The target is methylated-DNA--protein-cysteine methyltransferase.

Target sequence: MRESTALGDSTETPTDTRTEATDPHDAADRFDRTGAEIQQVFSLEPGAVDDLRTRLAQTAEARDLADVAYRTLDSPVGPLLLAATPLGLVRVAFAREDFDTVLQTLAKKISPRILEAPDRLDTVAAQLAEYFAGTRRAFDVPLDYALSTGFRQTVQHYLPHIAYGHTQTYKEVAAHVGNPAAVRAVGTACATNPLPVVVPCHRVLRTDRGLGGYLGGLEAKTTLLTLEQAA

Starting minibinder sequence: MDEELFRRMVRRLRRSKFPERDRAALDEFLSLLEGMPEYSGKEKMVMIILFLEEGVFGIYFDLAEELIEEVREARR

Computed backbone of the complex, before any changes:
Amino acid sequence: MRESTALGDSTETPTDTRTEATDPHDAADRFDRTGAEIQQVFSLEPGAVDDLRTRLAQTAEARDLADVAYRTLDSPVGPLLLAATPLGLVRVAFAREDFDTVLQTLAKKISPRILEAPDRLDTVAAQLAEYFAGTRRAFDVPLDYALSTGFRQTVQHYLPHIAYGHTQTYKEVAAHVGNPAAVRAVGTACATNPLPVVVPCHRVLRTDRGLGGYLGGLEAKTTLLTLEQAA
Amino acid sequence: MDEELFRRMVRRLRRSKFPERDRAALDEFLSLLEGMPEYSGKEKMVMIILFLEEGVFGIYFDLAEELIEEVREARR
Repeated sequence: MRESTALGDSTETPTDTRTEATDPHDAADRFDRTGAEIQQVFSLEPGAVDDLRTRLAQTAEARDLADVAYRTLDSPVGPLLLAATPLGLVRVAFAREDFDTVLQTLAKKISPRILEAPDRLDTVAAQLAEYFAGTRRAFDVPLDYALSTGFRQTVQHYLPHIAYGHTQTYKEVAAHVGNPAAVRAVGTACATNPLPVVVPCHRVLRTDRGLGGYLGGLEAKTTLLTLEQAA
Repeated sequence: MDEELFRRMVRRLRRSKFPERDRAALDEFLSLLEGMPEYSGKEKMVMIILFLEEGVFGIYFDLAEELIEEVREARR
């Protein structure tokens, strides 16, 4: 209800509208529009909304108010979204997955307490920058596997044991995780890996050395494999 | 005036119904702001609206817009 008496007392239940916009362009437009509207209504100087946004993120991190922190990072495989819980990195997403959709899924599956808080992602962002520059071969950051369960999670815990510059087939991975018949399920675990790049599902290939699938697309998979084997 | 508007906004939000998880997060955030003398009432209201719209505990676009409109009318 938009018509209200002058800041009168209200017991109305707020409508949760967080999932109605599925177009990434529409979601971004709403954020831009709201910032401008806030600036106008509150008579703020240019940049003040962004300053307060930054202070909100810092305050929420310092007071443990956000359950999920996120940022974006430019990379040779396109922009990435990184998200973390207090337990560790919980999501890495490629731009083709639609970052607003990714954030909506995190809100539903982990917690609606999500904030853009780049400082909480500084360590993993730095390690990804080193990885893409060719100077880092393994990641050393806590991982939160909350978005995986069962056999998928078992496969995803195994993948980091495939060393930088090496690959395994889906069949070999199935054997290593103790279920050699589960080749299709290994494929699914790789295709639904919430932590690509850091958890190296790109290092898994078909027996004929074909790429199979990849969440970020085959160009991204090729880029990562080339980076790790280039000399 | 902005201090009074901030207090009204807090009272409204504390009486509004939210899912239990969001209720707890919002109340914690409101209490935090009430304890921050370094921010004006205006700045605190902006931080509440950003908290509601930009996903700290959920995305409540309609509620945030209602709060913006209430401030707009009051500052007319």

All structures and effects on binding described here are computed predictions, not measurements.

Trial 1 is G58Q, in a binder loop. On this prediction, it would make binding about the same as for the starting design, which remains the baseline. Gly58 has no steady partner on the target, whereas Gln58 reaches the target's Leu103. Elsewhere, the binder's Asp62 leaves the target's Thr17, and its Glu69 moves away from the like charge of the target's Glu37. These small changes may offset one another.

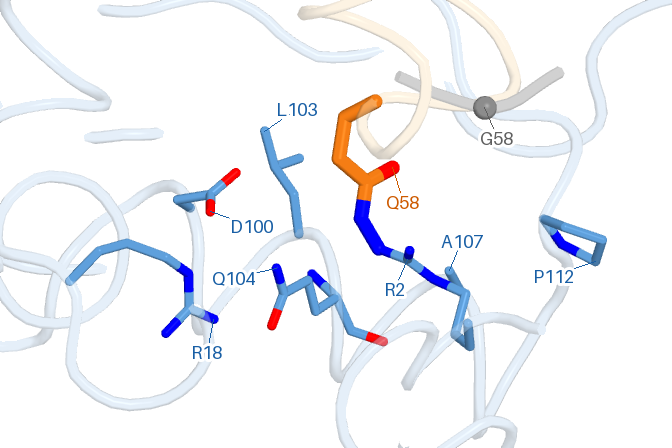
G58Q near Asp100, Leu103 and Gln104, with the old residue in gray, the new side chain in orange and target residues in blue. Dashes in these pictures mark polar contacts in a single prediction; the text goes by what most predictions agree on, which may be fewer bonds.

Trial 2 pairs K17N, in a loop, with I68R, in helix 4. The predicted verdict is neutral. Lys17 only grazes the target's Glu12, and Asn17 makes no lasting contact. Ile68 rests on the target's Glu37 and Val41; Arg68 keeps the valine contact and forms a salt bridge with the glutamate. However, the binder's Arg72 loses its own bridge to Glu37, so one arginine appears simply to take over from another.

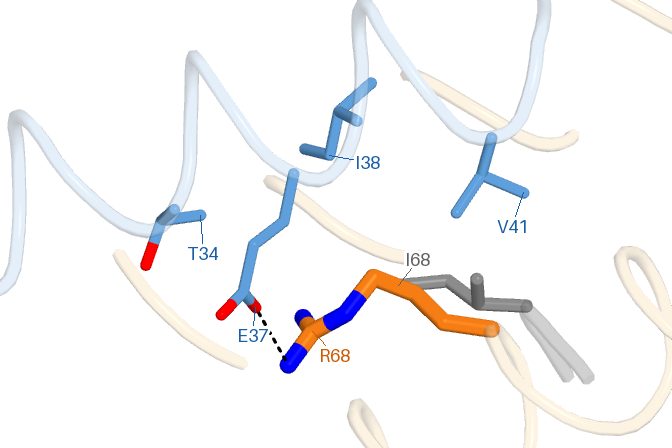
I68R beside the target's Glu37, Ile38 and Val41.

In trial 3, V46I in helix 3 is expected to leave the strength of the complex essentially unchanged. Val46 sits among the target's Ile38, Phe42 and Leu52. Isoleucine, larger by a methyl group, keeps these partners and adds the target's Leu44 as the binder shifts position. This hydrophobic patch seems to accept either branched side chain without rewarding the extra bulk.

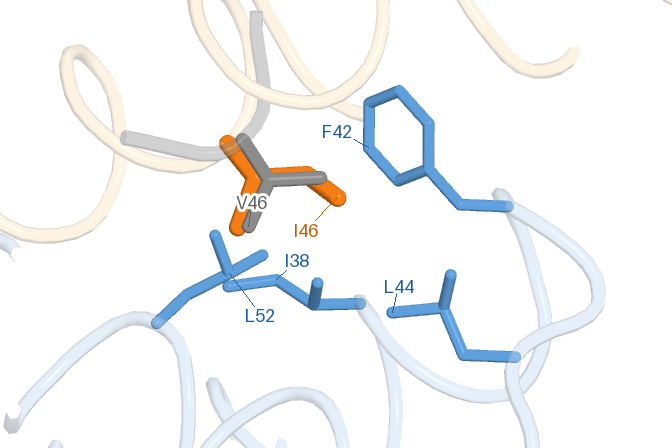
V46I among the target's Ile38, Phe42, Leu44 and Leu52.

Trial 4 applies S16K and L32W, yielding a binder predicted to be equivalent to the baseline. Loop position 16 has no steady target contact with either residue. In helix 2, Leu32 lies against the target's Thr59, Arg63 and Leu65. Tryptophan retains Thr59 and Arg63 but loses Leu65, so the much larger ring finds no new partner.

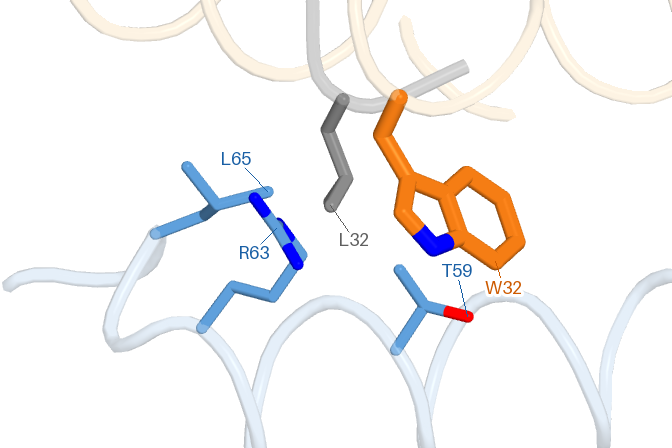
L32W with the target's Thr59, Arg63 and Leu65.

Trial 5 combines F51Y, in helix 3, with E54Q, in the following loop. On this prediction, the pair would make binding stronger, and it enters the baseline. Phe51 only brushes the target's Leu56, while Tyr51 settles against the target's Leu115. Glu54 touches the target's Phe31 and forms a salt bridge with its Arg53; Gln54 instead lies along the target strand at Leu115 and Glu116, hydrogen bonding to the Glu116 backbone.

The binder's Glu53 takes over the bridge to Arg53, although its Val56 loses a backbone hydrogen bond to the target's Ile114. A neutral amide can donate hydrogen bonds and plausibly suits the surroundings of Glu116 better than a carboxylate does, but neither mutation is tested alone, so they share the credit.

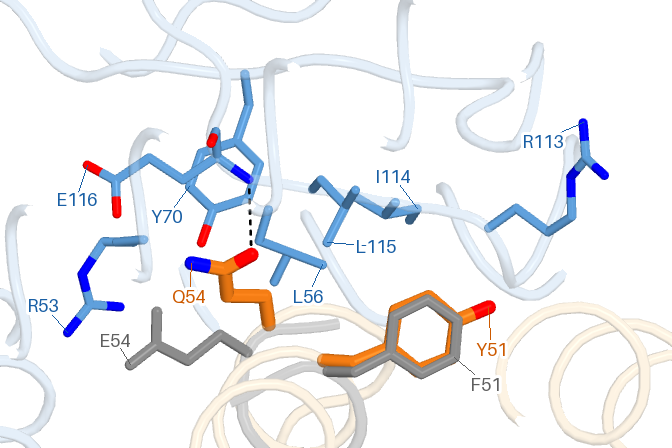
F51Y and E54Q with the target's Arg53, Leu56, Leu115 and Glu116.

Trial 6 tests V71P in helix 4, and the computed verdict is neutral. Val71 touches the target's Val41 and Phe42, while proline keeps only Phe42. The salt bridge from the binder's Glu43 to the target's Arg55 also disappears. Proline usually disrupts a helix, and may be tolerated here because it lies near the end of the chain.

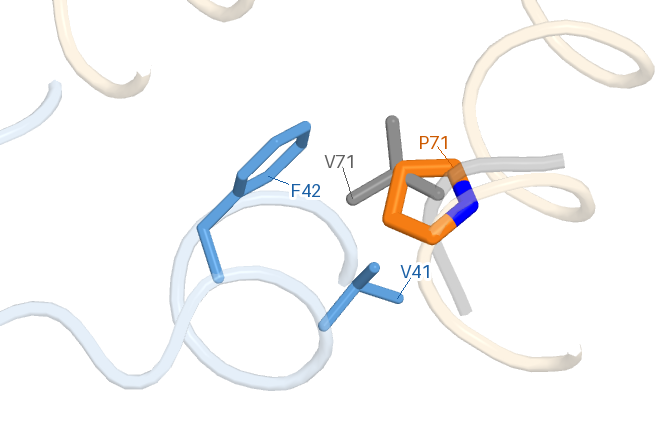
V71P next to the target's Val41 and Phe42.

In trial 7, the loop mutation F61H is expected to leave the complex about as stable as before. Both rings lean on the target's Arg30. The binder's Glu53 switches its salt bridge from the target's Arg53 to Arg30, while its Gln54 touches Arg53 and gives up the hydrogen bond to the target's Glu116. Either flat ring appears adequate against this arginine.

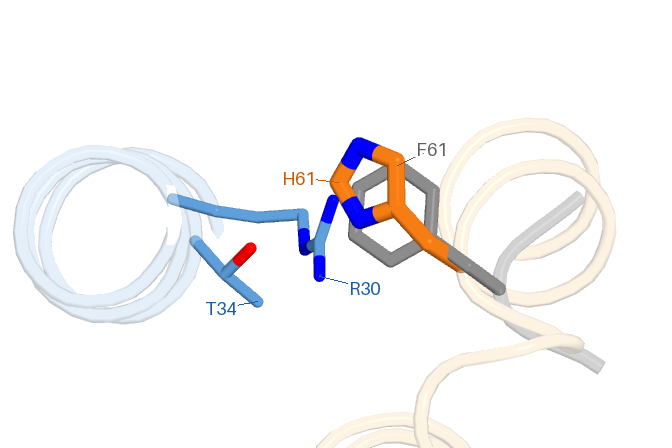
F61H near the target's Arg30 and Thr34.

Trial 8 applies E65H to helix 4 and yields predicted binding on a par with the baseline. Glu65 sits close to the target's Glu37, another negative charge. Histidine removes that pairing and hydrogen bonds to the target's Thr34 and Glu37. The chemistry looks more favorable, and the contacts do not explain why no benefit follows.

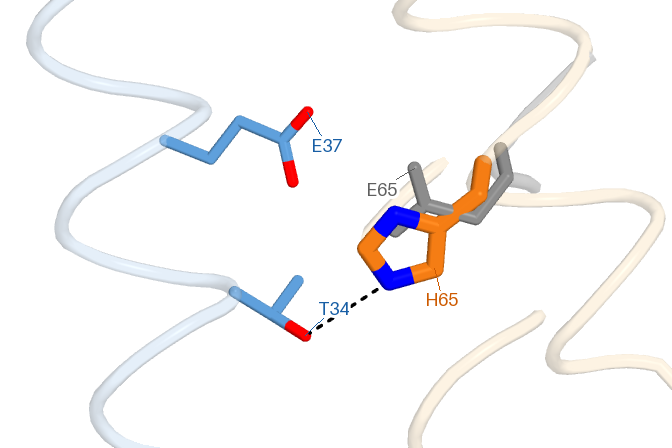
E65H beside the target's Thr34 and Glu37.

Trial 9 brings together F18L and V71A. As modelled, they would make no real difference to binding. Loop residue 18 has no stable contact with the target before or after. Ala71, like proline earlier, holds on to the target's Phe42 and lets go of Val41, which suggests that the Val41 contact is dispensable at this position.

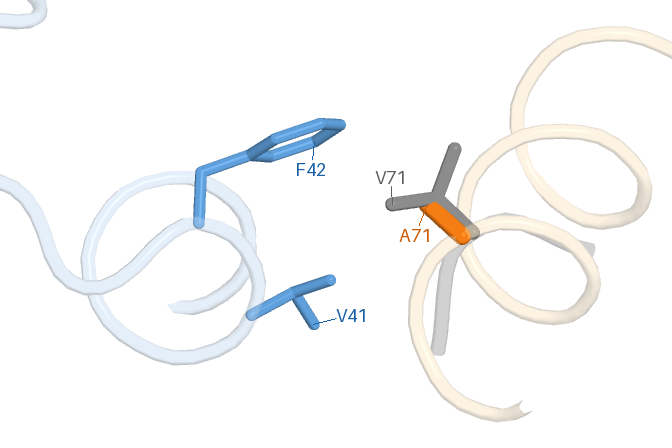
V71A with the target's Val41 and Phe42.

Trial 10 tests Y39E, in the loop before helix 3. The prediction comes out neutral. Tyr39 rests against the target's Arg55, and glutamate replaces that packing with a salt bridge. Nearby, the binder's Leu32 regains a contact with the target's Thr59, while its Lys42 loses a hydrogen bond to the target's Phe42 backbone. A ring and a negative charge seem to serve Arg55 about equally well.

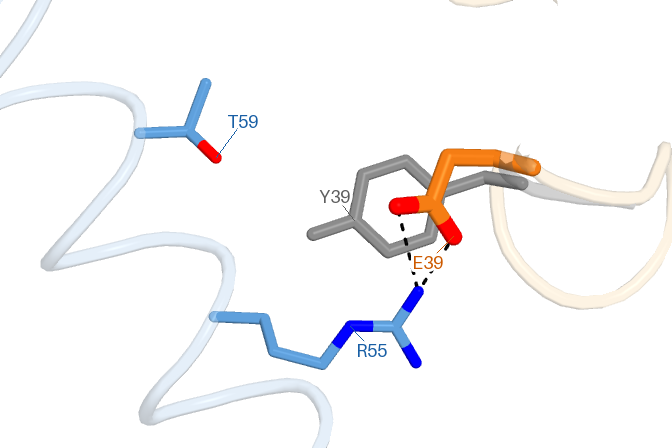
Y39E near the target's Arg55 and Thr59.

Trial 11 returns to loop position 58 with G58R, which is expected to strengthen the complex greatly and joins the baseline. Gly58 makes only a glancing contact with the target's Gln104. Arg58 lies against the target's Phe31 and Asp100 and forms a salt bridge with the aspartate. Its loop neighbors also engage: the Val56 backbone hydrogen bonds to Gln104, and Ile59 meets Asp100.

These contacts apparently outweigh losing the bridge between the binder's Glu53 and the target's Arg53. Glutamine brought no predicted benefit here, albeit on an earlier baseline, so the likely advantage is arginine's combination of reach, positive charge and a flat group suited to an aromatic neighbor.

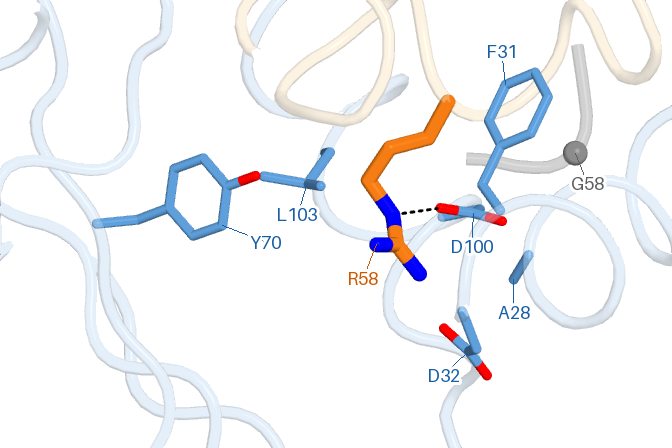
G58R, with the old binder laid onto the new pose, near the target's Phe31, Asp100 and Leu103.

Trial 12 applies L52A to the binder's helix 3, yielding a predicted looser binder that is not kept. Neither side chain has a steady target contact. Elsewhere, the binder's Val56 loses its hydrogen bond to the target's Gln104 and its Arg72 loses the bridge to the target's Glu37, although its Leu50 and Ile68 pick up the target's Ile38. The effect is presumably indirect, with the leucine perhaps supporting the binder's own fold.

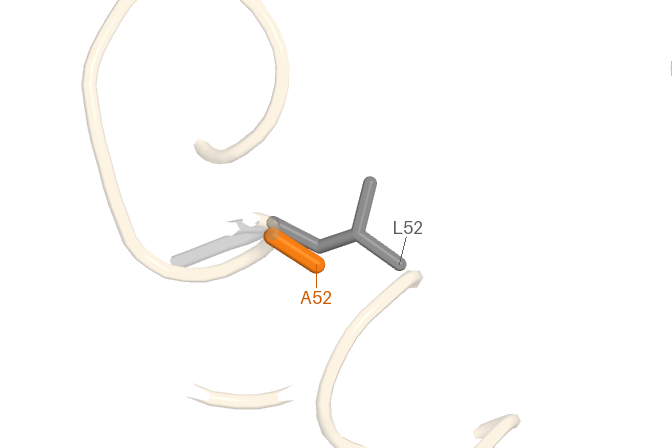
L52A in the binder, with no target residue close enough to be drawn.

Trial 13 changes adjacent loop residues with F57L and R58K. On this prediction, they would make binding far weaker, so the baseline stands. Position 57 lacks a steady target contact in both designs. Lys58 still bridges to the target's Asp100, but loses the packing against Phe31 and Asp100 and comes near the positive charge of the target's Arg30. The binder's Tyr51 also leaves the target's Leu115, and its Gln54 loses the hydrogen bond to the target's Glu116. Charge alone may be insufficient at position 58, though removing Phe57 could also reshape the loop.

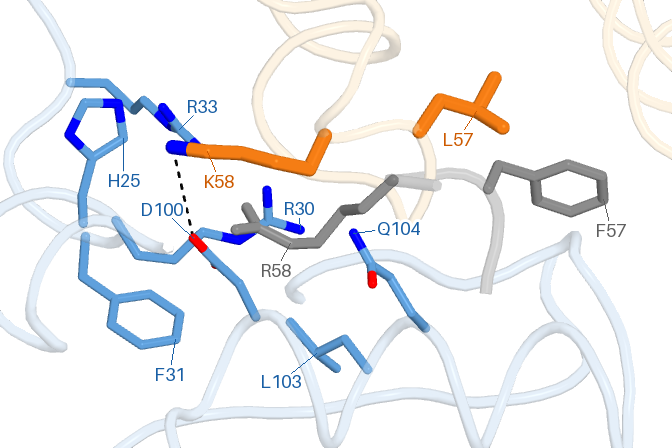
F57L and R58K with the target's Arg30, Phe31 and Asp100.

Trial 14 tests R58N with R72A. The predicted verdict is a large loss, and neither is retained. Asn58 hydrogen bonds to the target's Asp100 and Gln104 but has no salt bridge and no contact with Phe31. In the same loop, Gly55 and Val56 lose backbone hydrogen bonds to the target, and Ile59 leaves Asp100. In helix 4, Ala72 still touches the target's Val41 but cannot bridge to Glu37. The result fits an important role for Arg58, but the cost cannot be divided between the mutations.

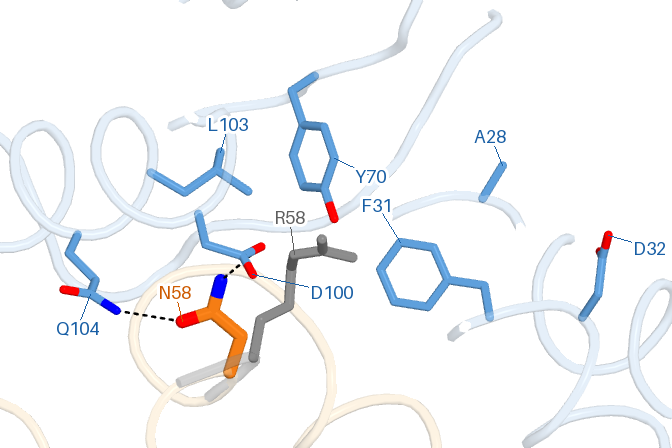
R58N near the target's Phe31, Tyr70, Asp100 and Gln104.

In trial 15, L32A in helix 2 is expected to strengthen the complex, and it is carried forward. Leu32 touches the target's Arg63 and Leu65, while alanine keeps only Leu65. Arg63 now meets the binder's Met36 and forms a salt bridge with its Glu38, and the binder's Glu28 comes against the target's Arg113. Since tryptophan was neutral in an earlier paired trial, bulk seems tolerated here, but a small side chain may leave room for better contacts by its neighbors.

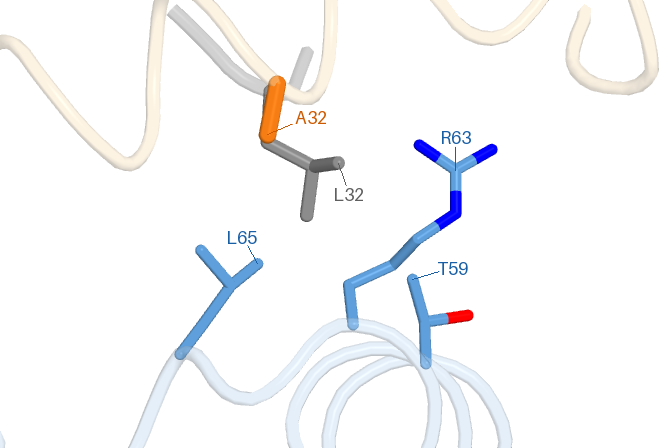
L32A beside the target's Thr59, Arg63 and Leu65.

The best design of the series carries L32A, F51Y, E54Q and G58R. It is predicted to bind far better than the starting design, and its interface is modelled with confidence.

Final sequence: MDEELFRRMVRRLRRSKFPERDRAALDEFLSALEGMPEYSGKEKMVMIILYLEQGVFRIYFDLAEELIEEVREARR

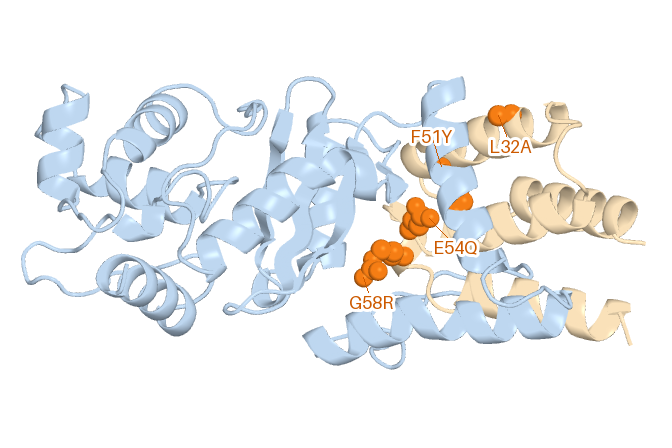
The whole final complex, with the target in pale blue, the binder in pale orange and side chains that differ from the start as orange spheres.

The predictions favor a binder with a hydrophobic face on helix 3, where Met45, Val46, Met47, Ile49 and Leu50 cover the target surface around Ile38, Phe42, Leu52 and Leu56. Helix 4 adds packing on the target's Val41 and a salt bridge from Arg72 to the target's Glu37. The clearest preference is for arginine at binder position 58, paired with the target's Asp100. Tyr51 and Gln54 are favored as a pair against the target's Leu115 and Glu116, as is a small residue at position 32, with the binder's Glu38 engaging the target's Arg63.

The substitutions tried at binder positions 39, 46, 61, 65, 68 and 71 change predicted binding little, even when they add a contact. The predictions argue against replacing Arg58 with lysine or asparagine, at least alongside F57L or R72A respectively, and against trimming the binder's Leu52 to alanine, even though it has no steady contact with the target.